# Reshaping a minibinder against Dnd system-associated protein 4

The target was Dnd system-associated protein 4 from Clostridia, or possibly one domain of it. Its binding site was a largely helical surface of hydrophobic side chains interspersed with charged ones, faced by the three helices of a 94-residue minibinder.

Target sequence: MDTPSKNPDRINITKKARELVSKIDETKYFGLQDNIISRSELFLFAMAIGADTIPTKLENTYPGGLILEKSIENRTKALMYALFIKNLEGKDLDEIAKKDAVYTMAQEYANTGFEIIEDYMGKKKDIDLIWDLLEELDSQYQSIIGV

Starting binder: MSEEDEDEILDEEMDIILSLLGRGSDRDVDEAERRLKRLHRKFIREGRELIAEKEEGEKPDSERAKRVLSGLAFFRLLFLFASSAIERHRRRRR

Modelled complex:
Amino acid sequence: MDTPSKNPDRINITKKARELVSKIDETKYFGLQDNIISRSELFLFAMAIGADTIPTKLENTYPGGLILEKSIENRTKALMYALFIKNLEGKDLDEIAKKDAVYTMAQEYANTGFEIIEDYMGKKKDIDLIWDLLEELDSQYQSIIGV
Amino acid sequence: MSEEDEDEILDEEMDIILSLLGRGSDRDVDEAERRLKRLHRKFIREGRELIAEKEEGEKPDSERAKRVLSGLAFFRLLFLFASSAIERHRRRRR
């Protein structure tokens, strides 16, 4: 049983999601022949997929986690904080000083993202996942910025 | 344009958009929206091109395909934050 850290040094995932990450690499799900998608890139992708959905608590975490904090790109960290700020919805911005809350939320959205990717892998090709993401982006653009 | 140059451009665009939204004047928010619209068109086009290549049975260049996937993830997260901030700003001012 892992106790949440107030100063997290890594991104955690569930044991189930860790198996999915290995399966993505083994099957070349995204069709990348010469490169695998890195753990940091996959985390960003999972977080993006899950971000406008209901976050899911991590249960049965994989020992050692997915990514050491020092390996997370600054751009990814910025997006984790941006997602946190969006979900505050104008509440007290002093909450962004709570690194553990930011990391927990990002991990929970990514956890939902991994569940969604797993469903796609069982039923659909990667191209269908990309199509659905593009349709969501286009729909959001029309409804929010297209005024 | 090289991959490193594109990553630097995207990092700069993100920093600019976030800074504009942080300042939050009407002019700053309008500029952030213009930049978001440009990025939206860019990433939609790149995603559709990748899909078309895959549908034709071609094997896309792996590094470009990875950048398209990462770019879509990047933009979706940026857009979710930025659109919410723009909407909140305009609701308060109207």

Every structure and effect on binding described here was computed, not measured. Each mutant was built on the best design so far, the incumbent, and compared with it. Residues belong to the binder unless marked as the target's.

## E33Q/K54G/L69N/F79L

E33 touched target I145, while K54 bonded to the target's F30 backbone and D126. L69 lay against target F30, F45 and I130, and F79 against target Q140, Y141 and I145.

Predicted affinity was far lower. Q33 kept its contact and L79 traded target I145 for I144, but G54 lost its hold and N69 left target F30. Removing a salt bridge and putting an amide among hydrophobic residues probably both hurt.

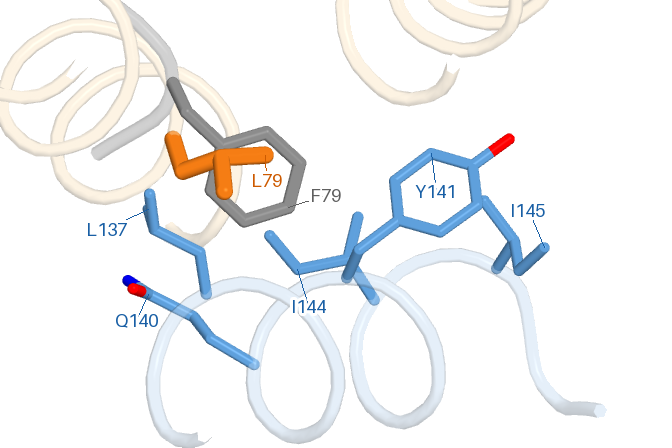
F79L near target Y141, I144 and I145, with the old side chain gray, the new one orange and target residues blue. Dashes in these pictures mark polar contacts in a single prediction; the text follows the consensus of the predictions, so the two can differ.

## S62D/S70N/R76K

S62 met target L32 and the Q33 backbone, and S70 grazed target E41 and L44. R76 bonded to the target's A48 backbone and E136.

This mutant came out ahead in the prediction and became the incumbent. D62 hydrogen-bonded along the backbone of target Q33, D34 and N35, despite the like charge of D34. N70 hydrogen-bonded to target E41, and K76 preserved both of the arginine's bonds. The added hydrogen bonds may explain the gain, though no replacement was tested alone.

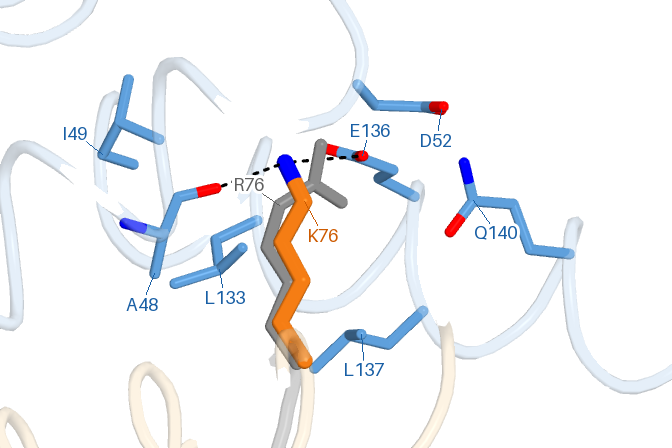
R76K near target A48, D52 and E136.

## H40F/I51A/G71D

H40 rested on target Y141 and I51 on target I130 and W131, while G71 had no steady partner.

Predicted affinity was essentially unchanged, so the incumbent stayed. F40 added target D138, A51 kept only target W131, and D71 made no lasting contact. R48 and K54 picked up packing nearby, perhaps compensating for the smaller alanine.

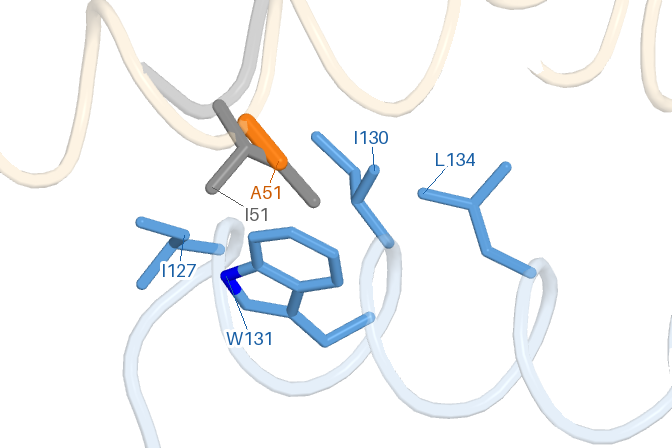
I51A near target I130 and W131.

## L69A/L72F/A73K/K76R

All four sites lay on helix 3. L69 covered target F30, F45 and I130, L72 met target L133 and L134, A73 faced target L44 and F45, and K76 bonded to target A48 and E136.

The mutant fell far behind in the prediction. No reliable bound arrangement emerged, so new contacts could not be read. Arginine had already fitted at 76 in the starting design, which casts more suspicion on the three changes to hydrophobic packing.

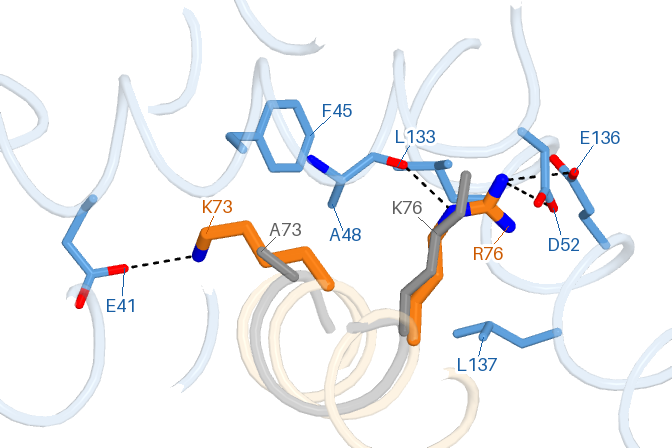
K76R and A73K near target F45, A48 and E136.

## D11E/E33K/I51D/N70R

D11 paired with target R75 and N70 with target E41. E33 touched target I145, and I51 met target I130 and W131.

Predicted affinity dropped sharply. E11 and R70 both formed salt bridges, but K33 made only glancing contact and D7 lost target R75. D51 placed a carboxylate against target I127 and W131, where shedding its water was probably costly.

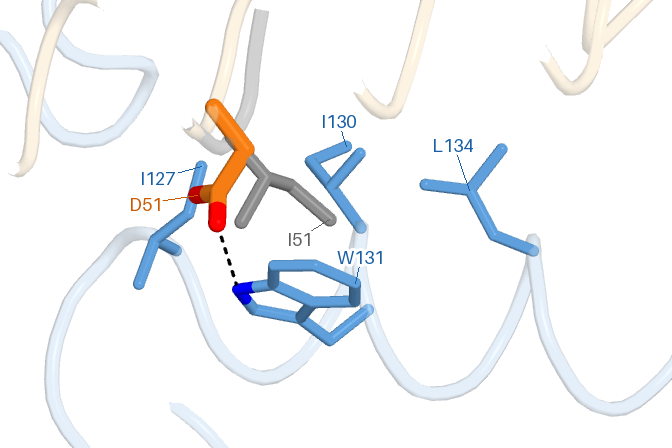
I51D near target I127, I130 and W131.

## D11Q/K54R/L77F

D11 and K54 formed salt bridges with target R75 and D126, respectively. L77 nestled against target M47, A48 and L79.

In the prediction, this mutant trailed by a wide margin. R54 kept the lysine's bonds and F77 reached further, to target L44 and A51. However, neutral Q11 scarcely met target R75, and D7 and M14 let go of it too. That loosening of helix 1 may have outweighed the extra packing.

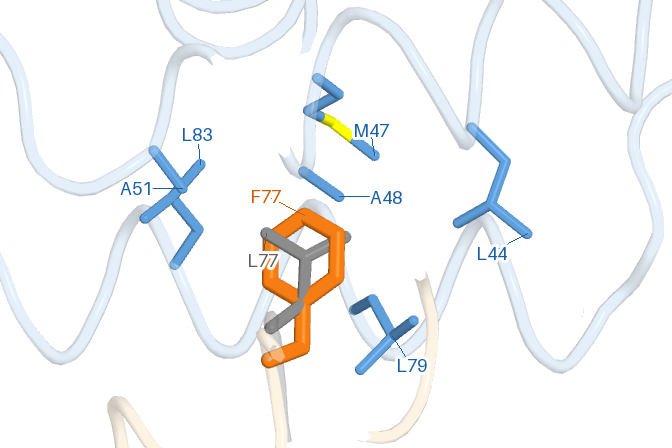
L77F near target M47, A48 and L79.

## L10F/E33H/N70A

L10 brushed target R75, E33 lay on target I145, and N70 hydrogen-bonded to target E41.

Predicted affinity was much lower. Neither F10 nor A70 held a steady contact, and H33 only skimmed target I145. D15 took over from D7 in pairing with target R75. The missing bond to target E41 plausibly contributed.

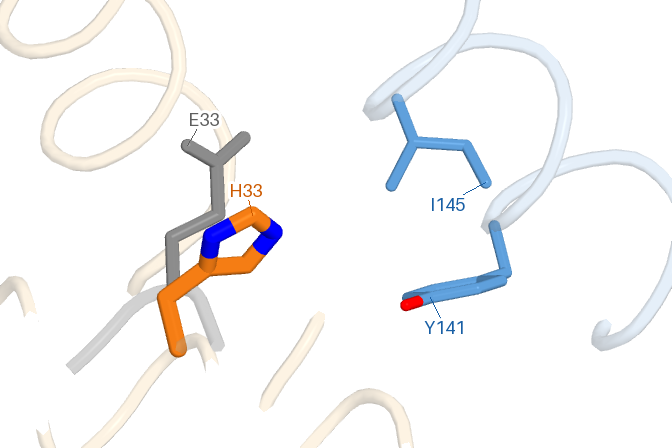
E33H near target Y141 and I145.

## H40W/L69Y/L77Y/F81D

H40 touched target Y141, and L69 target F30, F45 and I130. L77 met target M47, A48 and L79, with F81 on target A82 and I85.

The mutant came out behind in the prediction. W40 and Y69 gained hydrogen bonds, to target D138 and to target F30 and D126, respectively. Yet Y69 left target F45, Y77 left target M47 and A48, and D81 hardly touched anything. The new bonds apparently could not repay the lost hydrophobic packing.

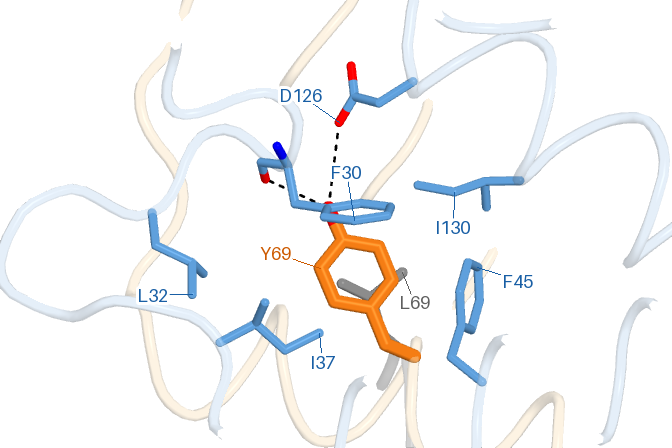
L69Y near target F30, F45, D126 and I130.

## I51V/L69R/L80P

I51 contacted target I130 and W131, L69 target F30, F45 and I130, and L80 target A51, D52 and K86.

A large fall in predicted affinity followed. V51 shifted toward target I127, R69 lost target I130, and P80 retained only target K86. Likely liabilities were a charge in a hydrophobic patch and a proline, which lacks the backbone NH a helix needs.

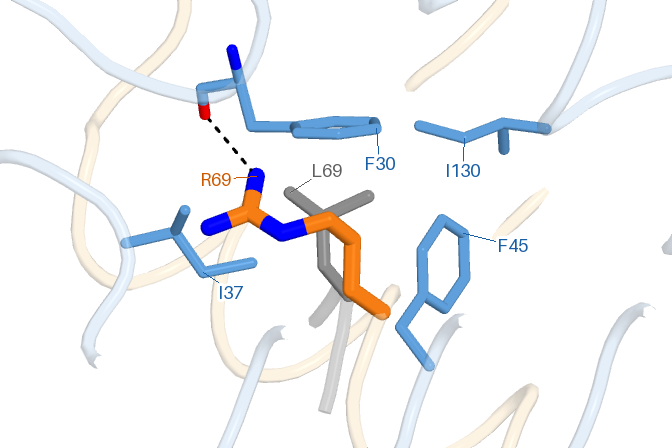
L69R near target F30, F45 and I130.

## K37L/H40I/F43Y

K37 and H40 both leaned on target Y141, while F43 grazed target L134.

Predicted affinity was far lower. L37 added target I144 and I145 and I40 added target L137, whereas Y43 had no stable partner. E33 and K76 lost some packing, but the contacts do not readily explain so large a drop.

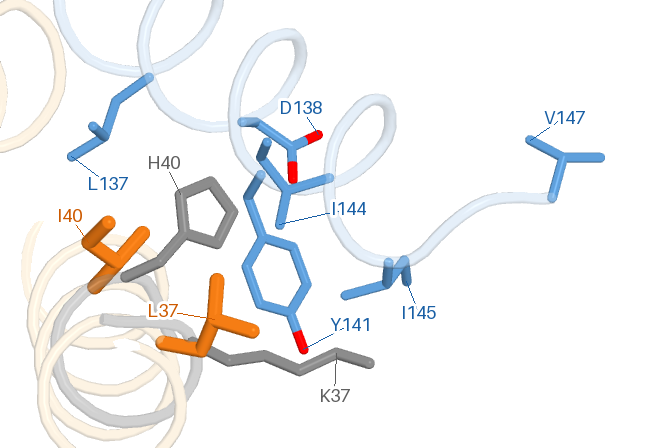
K37L and H40I near target L137, Y141, I144 and I145.

## I51A/K66Q/F81Y

I51 touched target I130 and W131. K66 lay on target L32 and paired with target E41, and F81 covered target A82 and I85.

The prediction put this mutant level with the incumbent, which was retained. Q66 exchanged the salt bridge for hydrogen bonds to target N35 and E41, Y81 kept the phenylalanine's partners, and A51 still met target W131. Each replacement seemingly preserved enough of the old role.

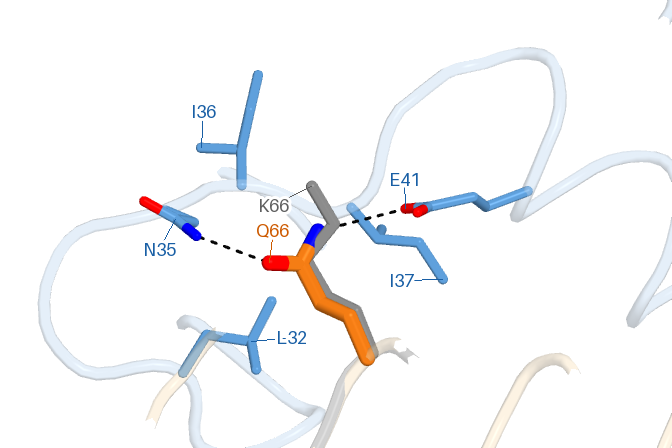
K66Q near target L32, N35 and E41.

## K66Q/A73M/L78I

K66 engaged target L32 and E41, A73 faced target L44 and F45, and L78 lightly touched target L79.

Predicted affinity was lower. Q66 hydrogen-bonded to target E41, I78 settled on target L79, and M73 extended to target A48, I49 and L133, while D7 lost target R75. Since K66Q had appeared in a neutral mutant, crowding by the methionine is a reasonable suspect.

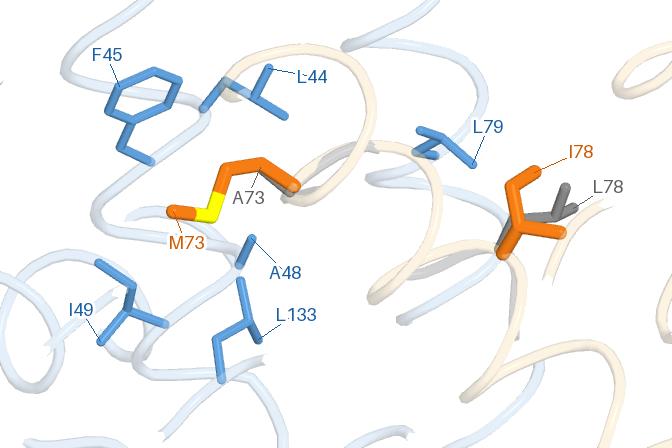
A73M and L78I near target L44, F45, A48 and L79.

## K37I/F43M/A73K

K37 rested on target Y141, F43 brushed target L134, and A73 sat against target L44 and F45.

This combination finished far behind in the prediction. I37 moved to target I144, M43 remained marginal, and K73 kept only target F45. A long, charged side chain probably suited alanine's hydrophobic niche poorly.

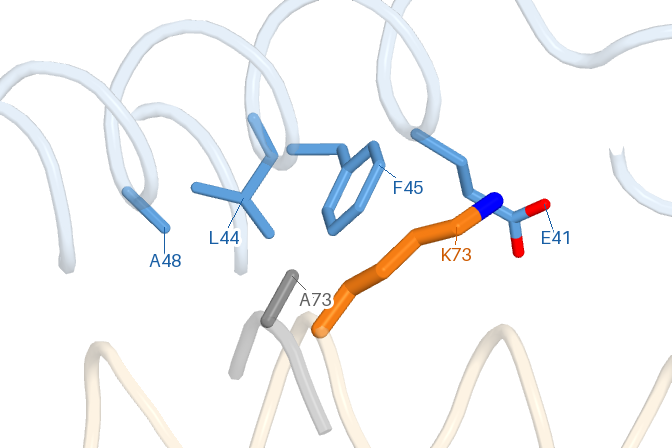
A73K near target L44 and F45.

## D11K/K37R/A73D/K76Q

D11 paired with target R75, K37 touched target Y141, A73 met target L44 and F45, and K76 bonded to target A48 and E136.

Predicted affinity fell steeply. R37 added target I145, but K11, now sharing the charge of target R75, lost contact. Q76 gave up both bonds, and D73 pressed a carboxylate against hydrophobic residues. Any of these last three could have been costly.

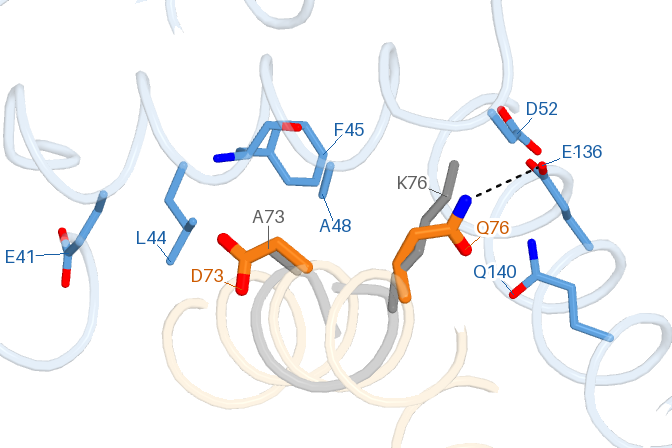
K76Q and A73D near target F45, A48 and E136.

## K37R/N70F/F81W

K37 contacted target Y141, N70 hydrogen-bonded to target E41, and F81 lay on target A82 and I85.

The mutant's predicted affinity was lower. R37 again reached target I145, and W81 swapped target I85 for K86. F70 spread over target I37, E41 and F45 without the hydrogen bond, and K54 lost its bond to target F30. Extra bulk seemed a poor substitute for those polar links.

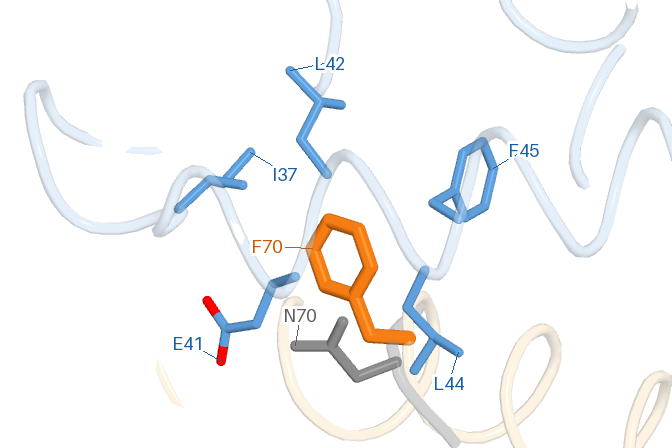
N70F near target I37, E41 and F45.

## I44M/I51A/E63M/F74S

I44 touched target L134, and I51 target I130 and W131. E63 hydrogen-bonded to target N35, and F74 lay against target R75.

Predicted affinity was higher, making this mutant the incumbent. M44 added target D138, M63 packed against target I36, and S74 hydrogen-bonded to target R75. As in earlier A51 mutants, R48 settled onto target W131, and here it also paired with target D138. I51A had twice appeared in neutral mutants, so the other replacements may have mattered more, but none was isolated.

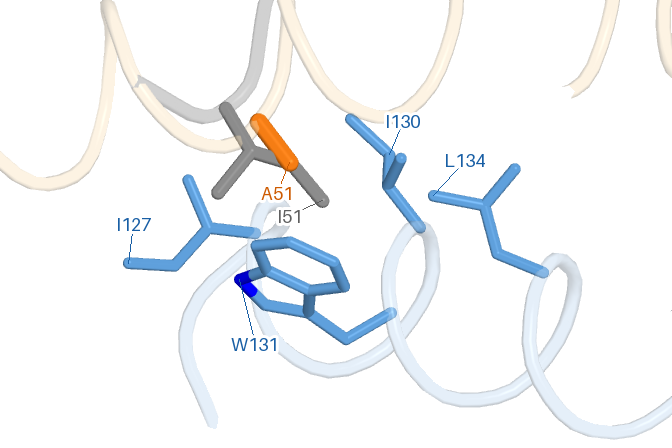
I51A near target I127, I130 and W131.

## The resulting design

The best design combined S62D/S70N/R76K with I44M/I51A/E63M/F74S. Its interface was confidently modelled, and its predicted affinity exceeded that of the start.

Final binder: MSEEDEDEILDEEMDIILSLLGRGSDRDVDEAERRLKRLHRKFMREGRELAAEKEEGEKPDDMRAKRVLNGLASFKLLFLFASSAIERHRRRRR

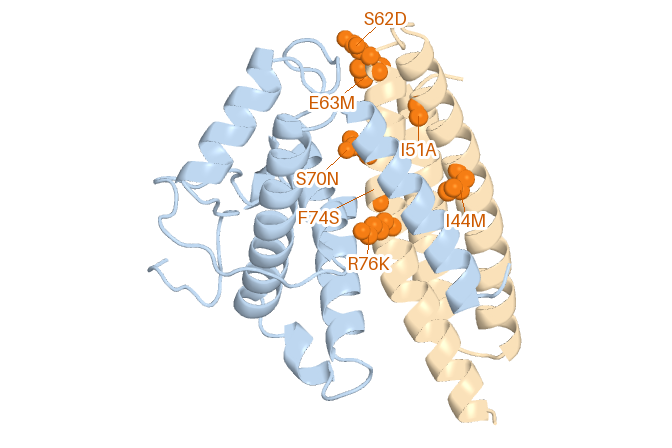
The final complex, with the target pale blue, the binder pale orange and side chains that differ from the start as orange spheres.

## What the predictions favored

Because replacements came in groups, these preferences are inferences. Helix 3 carried the hydrophobic center: leucines at 69, 72, 77 and 80, a small alanine at 73 facing target F45, and aromatic rings at 79 and 81. On helix 2, alanine sufficed at 51 beside target W131.

Around that center, the predictions favored matched polar partners. These were acidic D7 and D11 with S74 for target R75, K54 for target D126, K66 and N70 for target E41, a positive residue at 76 for target E136, and D62 for the backbone at target Q33. Glutamine appeared tolerable at 66.

Changes to avoid, judging by the mutants predicted to bind less well, were polar or charged residues at 69, bulk or charge at 73, acids at 51 or 81, proline at 80, and loss of charge at 11, 54 or 76. Touching more of the target did not by itself raise predicted affinity.